Fitting a minibinder to a DUF4287 domain-containing protein

The starting design is an 85-residue helical minibinder: SRENIKFAKKIDQTLDELPQTILKYDIDVTYEIAMLFIQVGFLADKLAKKKIPDRRIMRKILKKLKKLIRLVAKAVKQKIKEQNN

Its target is a bacterial DUF4287 domain-containing protein: MSDQKVKGPASYFPSIEKTYGQPIDHWLALLDGMRDRKHMEMVSVLKSEHGLGHGHANALVAHHRARNAG

Co-folded model of the target and the binder:
């Protein structure tokens, strides 16, 4: 369990699904298509093209990067 | 409240500007930086939804944002130093 006393990015996922009406896998699939981009480039795409807020976009990208860092 | 919304909008503007700096200087977005972006953004959204002004959340946002700005500024300074070498 990587989730300790400090909330990790995944703790924000229920808010993301509620706000944008799409499952998390939808967003992760989009990020898979641009995984060679820099963190803030991926955030920018989510914000500008898909209307996500700063916190939500960063949570998705941070989670995606952590899963793929291995 | 409108006060909360005005504050949150100002925070959102700052959160739009920092990524431009990060990309301009090719700053590595560490987990700590990413978590601060997440936390500030989420707290600003939470504040904007509150009916009455909430100075405790405002103070928490400012504390985290100040730390985020310091981390980015430190990274910029280090990048400029590396570019001069």
């Amino acid at each position: 369990m990587s989730d300790q006393k400090v909330k990790g990015p995944a703790s924000y996922f229920p808010s993301i699904e509620k706000t944008y009406g799409q499952p998390i896998d939808h967003w992760l699939a989009l990020l898979d298509g641009m995984r060679d981009r820099k963190h803030m480039e991926m955030v920018s795409v989510l914000k500008s093209e898909h209307g996500l807020g700063h916190g939500h976009a960063n949570a998705l990208v941070a989670h995606h990067r952590a899963r793929n860092a291995g | 409240s409108r006060e909360n919304i005005k504050f949150a909008k100002k925070i959102d503007q700052t959160l739009d500007e920092l990524p431009q700096t990060i990309l301009k200087y090719d700053i590595d977005v560490t987990y700590e930086i990413a978590m601060l972006f997440i936390q500030v953004g989420f707290l600003a959204d939470k504040l904007a939804k509150k009916k009455i002004p909430d100075r405790r959340i405002m103070r928490k946002i400012l504390k985290k944002l100040k730390k985020l700005i310091r981390l980015v500024a430190k990274a910029v300074k280090q990048k400029i130093k590396e570019q001069n070498n």

The binder's first helix lies against target M40 and H54, and its D16 forms a salt bridge with target K47. The following loop reaches target K38, H39, M40 and R65, while the second helix covers target P9, Y12, N58 and A59. All structures and binding outcomes here are computed predictions, not measurements. Each design is compared with the reference, the best so far, and its mutations carry forward only if it becomes the new reference.

1. Does F42→V loosen the binder's hold on the target? No, the predicted hold becomes firmer, and this design becomes the reference. Both side chains rest against target Y12 from the second helix. The smaller valine may fit there more easily, though the contacts alone do not explain the gain.

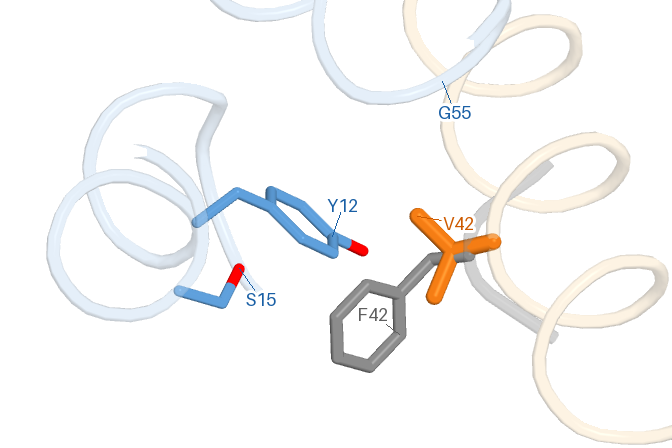
F42→V beside target Y12, S15 and G55, with the old side chain gray, the new one orange and target residues blue. Here and below, any dashes link polar atoms that lie close in one sampled model; the discussion ignores those that don't recur across predictions.

2. Is I38→H bad news for binding? Yes, predicted binding suffers badly. The isoleucine, on the second helix, nestles among target P9, Y12, N58 and A59; with histidine, the binder cannot be placed reliably. A polar ring probably suits this partly nonpolar hollow poorly.

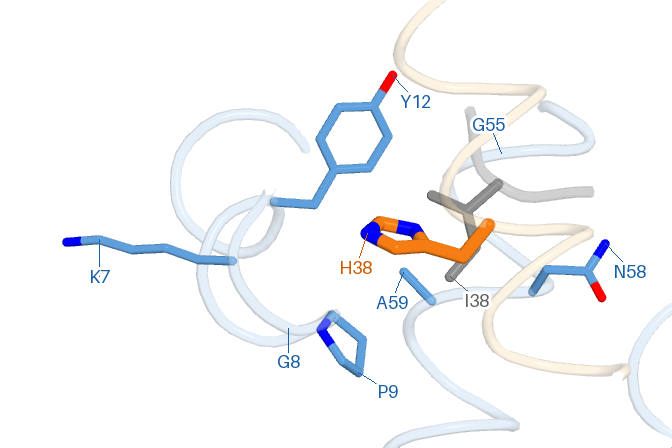
I38→H among target P9, Y12, N58 and A59.

3. What do I38→A and N84→K do to affinity? They leave predicted affinity about where it was. Alanine gives up target P9 and Y12, keeps N58 and A59, and adds G55, suggesting that the hollow tolerates a smaller nonpolar group. Binder position 84, on the third helix, makes no lasting contact either way.

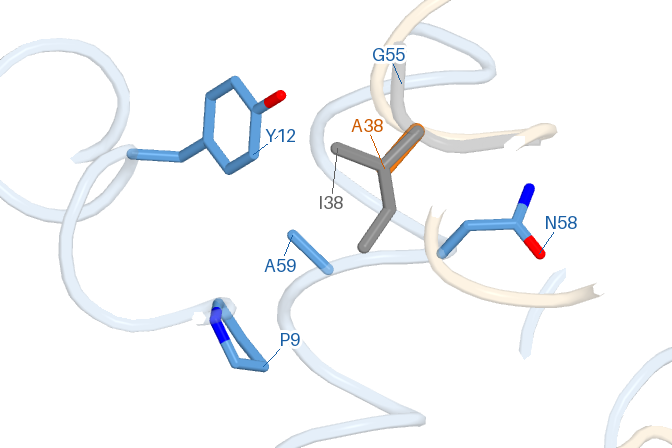
I38→A near target P9, Y12, G55, N58 and A59.

4. Is D16→S with I38→Q an upgrade or a downgrade? A large predicted downgrade. In the reference, binder D16 pairs with target K47 and hydrogen-bonds to target H54; the new design has no dependable placement. Losing that charge or burying a polar amide at position 38 could each be responsible.

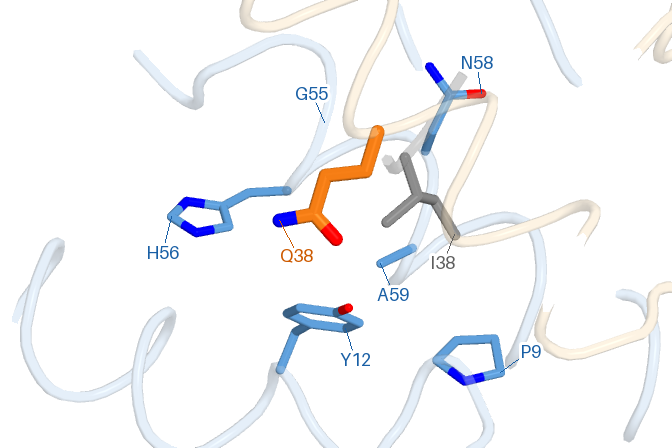
I38→Q among target P9, Y12, N58 and A59.

5. Is F37→H likely to harm binding? Yes, the predicted harm is severe. The phenylalanine, on the second helix, lies against target M40 and N58, and histidine leaves the binder's position uncertain. Methionine's greasy side chain probably prefers the larger, nonpolar ring.

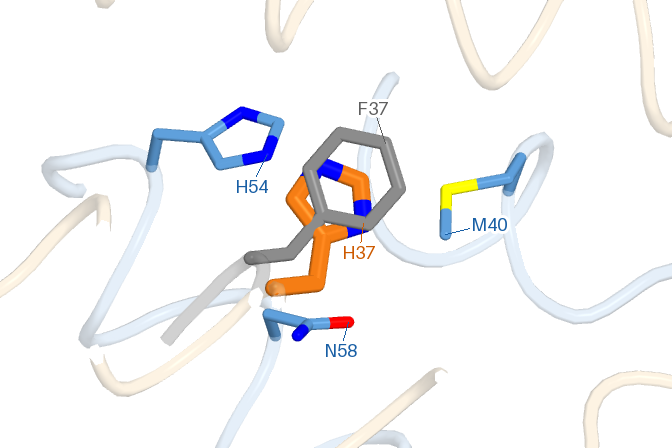
F37→H beside target M40, H54 and N58.

6. Do D12→N and Y31→M weaken the hold? No, the computed hold becomes firmer, and both join the reference. On the second helix, tyrosine only grazes target K7, G8 and P9, whereas flexible methionine settles against target P9 and A62. On the first, position 12 loses a faint contact with target H54. Better nonpolar packing is plausible, but neither mutation is tested alone.

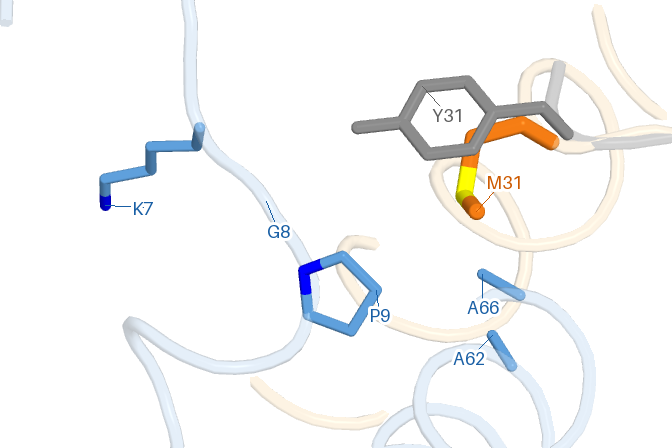
Y31→M near target K7, G8, P9 and A62.

7. Is G41→H bad news for binding? Yes, modelled binding suffers greatly. This second-helix glycine just brushes target G55, while histidine presses on target H54 and G55. Meanwhile, binder L15, D16 and F37 lose contact with target H54, K47 and N58, respectively. The added bulk seems to wedge the surfaces apart.

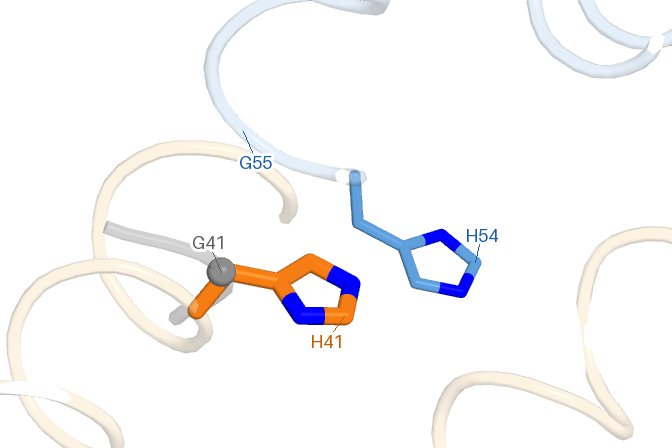
G41→H beside target H54 and G55.

8. What does D16→A do to affinity? It reduces predicted affinity. The first helix loses its salt bridge to target K47, and alanine finds no steady partner instead. That charge pair appears to help secure the helix.

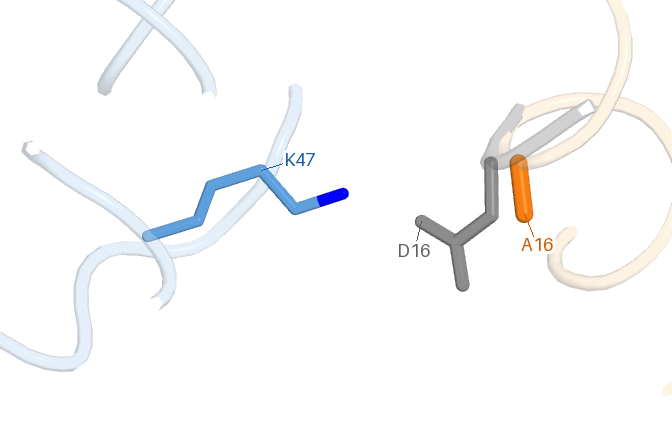
D16→A near target K47.

9. Is D16→K with V29→P an upgrade or a downgrade? A steep computed downgrade. Lysine loses the salt bridge and may repel target K47. In the loop, valine touches target H39 and M40 and makes a backbone hydrogen bond to target R65; rigid proline keeps only H39. Binder M35 also loses target K7, a contact gained in design 6. The two mutations' effects cannot be separated.

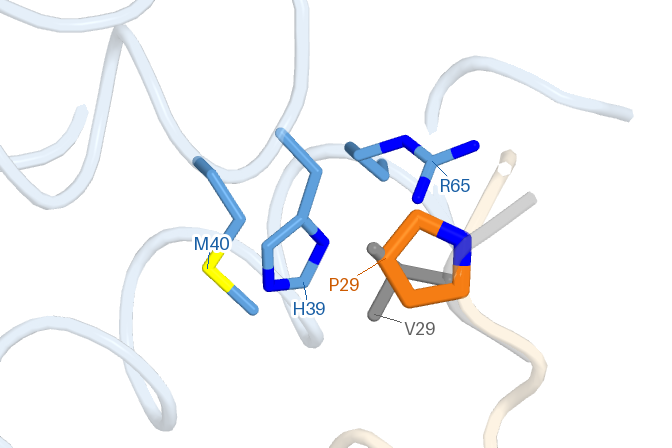
V29→P beside target H39, M40 and R65.

10. Are Q39→E and K51→P likely to harm binding? No, they are predicted to be roughly neutral. Second-helix position 39 skims target Y12 whether charged or not, and loop position 51 has no steady partner. Binder M35 loses target K7 at little apparent cost.

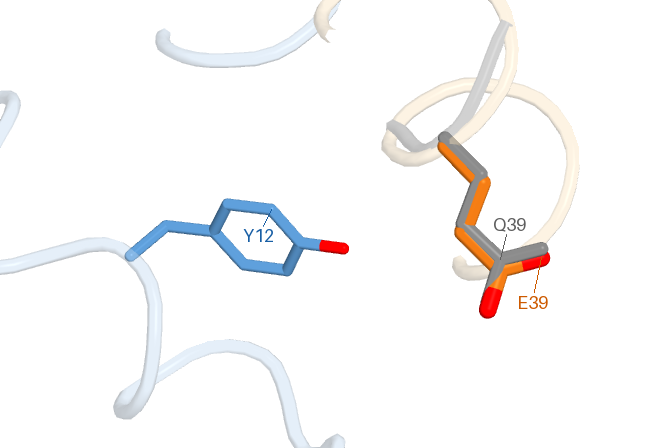
Q39→E beside target Y12.

11. Do Q39→E and K74→E loosen the hold? No, the predicted hold is about the same. Position 39 still grazes target Y12, position 74 on the third helix has no lasting contact, and binder M35 again loses target K7. These charges probably lie too far toward the periphery to matter much.

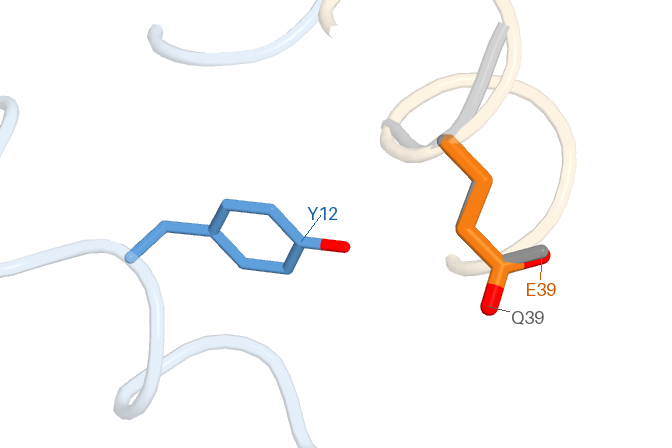
Q39→E near target Y12.

12. Are P19→F and D28→Y bad news for binding? Yes, predicted binding suffers. On the first helix, phenylalanine keeps proline's contact with target M40 and adds V43, S44 and H54. In the loop, tyrosine trades a salt bridge to target R65 for a hydrogen bond. Binder D26 replaces L23 in lying against target K38, and binder M35 loses target K7. Crowding or the lost charge pair may outweigh the extra contacts.

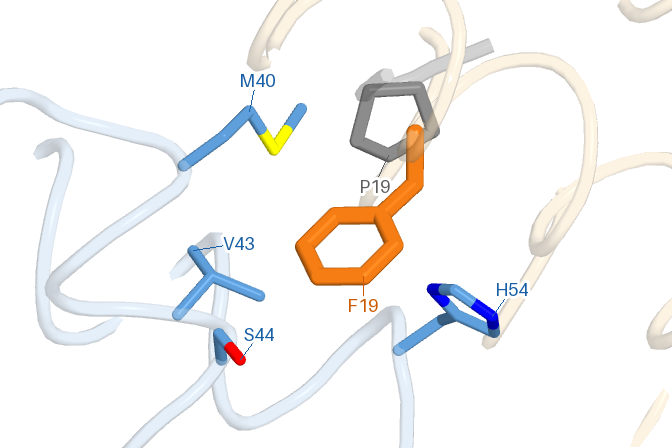
P19→F among target M40, V43, S44 and H54.

13. What do F37→Y and I38→Y do to affinity? They sharply reduce computed affinity. In the reference, binder F37 meets target M40, H54 and N58, and binder I38 fills the neighboring hollow. With both tyrosines, no trustworthy arrangement emerges, perhaps because these close-fitting sites cannot accept added bulk and hydroxyl groups.

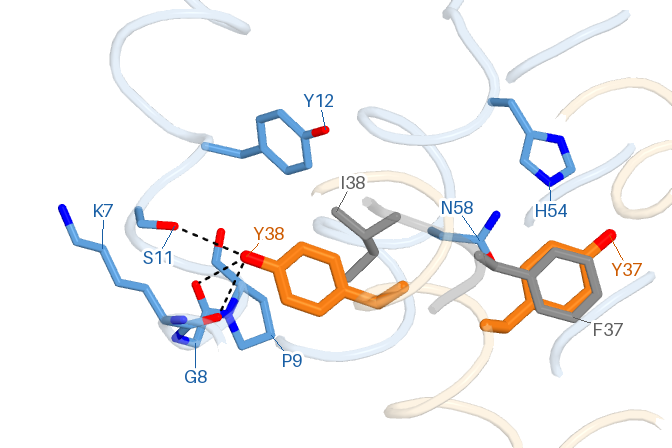
F37→Y and I38→Y near target P9, Y12, H54 and N58.

14. Is V29→Y with M35→D an upgrade or a downgrade? A major predicted downgrade. The loop valine sits against target H39 and M40, and the second-helix methionine covers target K7, G8 and P9. The mutant's placement is unresolved, so crowding by tyrosine and a poorly buried aspartate charge are both only possibilities.

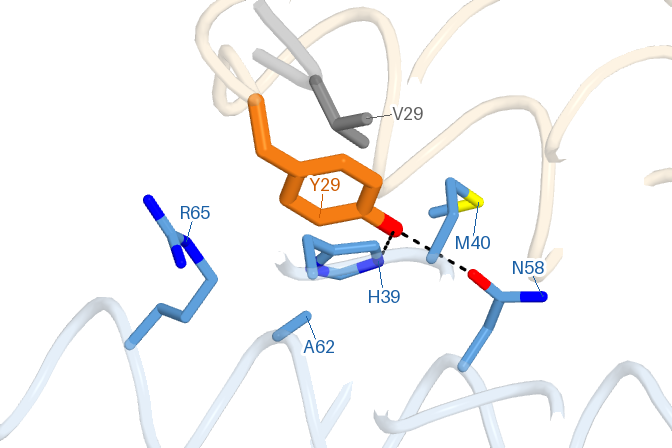
V29→Y near target H39, M40 and R65.

15. Is K51→P alone likely to harm binding? No, it is predicted to be about neutral. Neither side chain steadily engages the target from this loop, which seems to tolerate proline. Binder M35 again lets go of target K7.

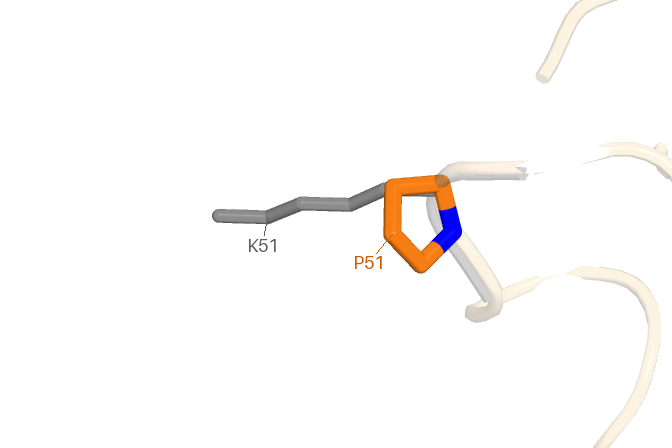
K51→P, with no target residue close enough to draw.

16. Do L15→F and I38→Y weaken the hold? Yes, the modelled hold is much reduced. The first-helix leucine leans on target H54, and the isoleucine sits by target P9 and Y12; with both enlarged, the binder finds no convincing position. This fits a dislike of polar rings at position 38, though L15→F may contribute.

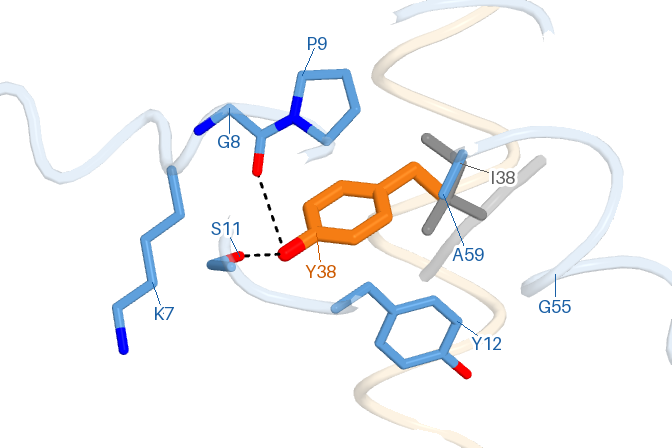
I38→Y among target P9, Y12, G55 and A59.

17. Are P19→A and K74→E bad news for binding? No, good news: predicted binding improves, and both join the reference. Alanine keeps proline's contact with target M40, while position 74 still has no steady partner. Binder N12 now rests on target H54, though binder L23 and M35 lose target K38 and K7, respectively. Removing proline may relax the first helix, but P19→A is never tested alone.

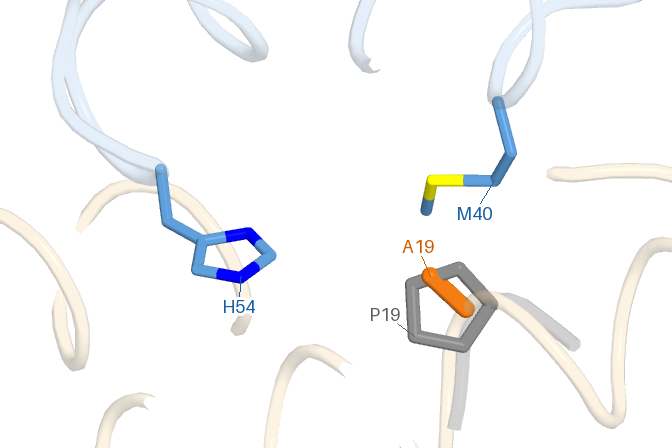
P19→A beside target M40 and H54.

Design 17 is the best overall, carrying D12→N, P19→A, Y31→M, F42→V and K74→E. It is predicted to bind far better than the start, with a confidently modelled interface.

Its sequence is: SRENIKFAKKINQTLDELAQTILKYDIDVTMEIAMLFIQVGVLADKLAKKKIPDRRIMRKILKKLKKLIRLVAEAVKQKIKEQNN

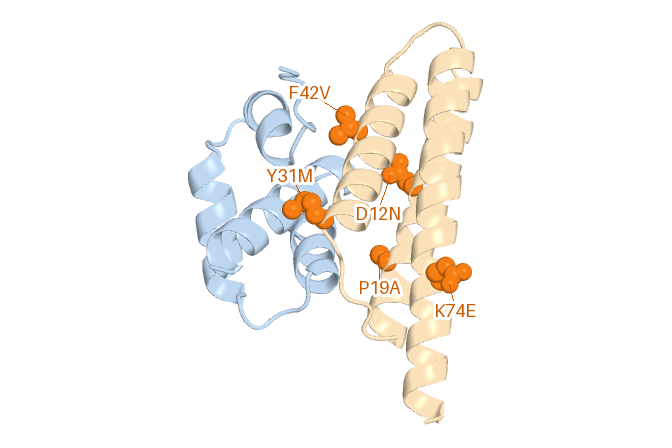
The final complex, with the target pale blue, the binder pale orange and side chains that differ from the start as orange spheres.

The predictions favor a nonpolar face on the binder's second helix: F37 against target M40 and N58, and I38 among target P9, Y12, N58 and A59, where alanine also seems tolerated. Around them, binder M31 and M35 cover target P9, valine beats phenylalanine at position 42, and G41 leaves room for target G55. On the first helix, the favored design sets L15 against target H54 and nonpolar A19, I22 and L23 against target M40.

Acidic partners complete the predicted interface. Binder D16 with target K47 is the best supported, alongside binder D26 and D28 with target K38 and R65. Binder V29 adds nonpolar contact and a backbone hydrogen bond. The predictions disfavor histidine at binder positions 37, 38 and 41, and removing the charge at 16. Less certainly, because the mutations come in pairs, they also disfavor other polar side chains at 37 and 38, proline or tyrosine at 29, aspartate at 35, and aromatic rings at 15, 19 and 28.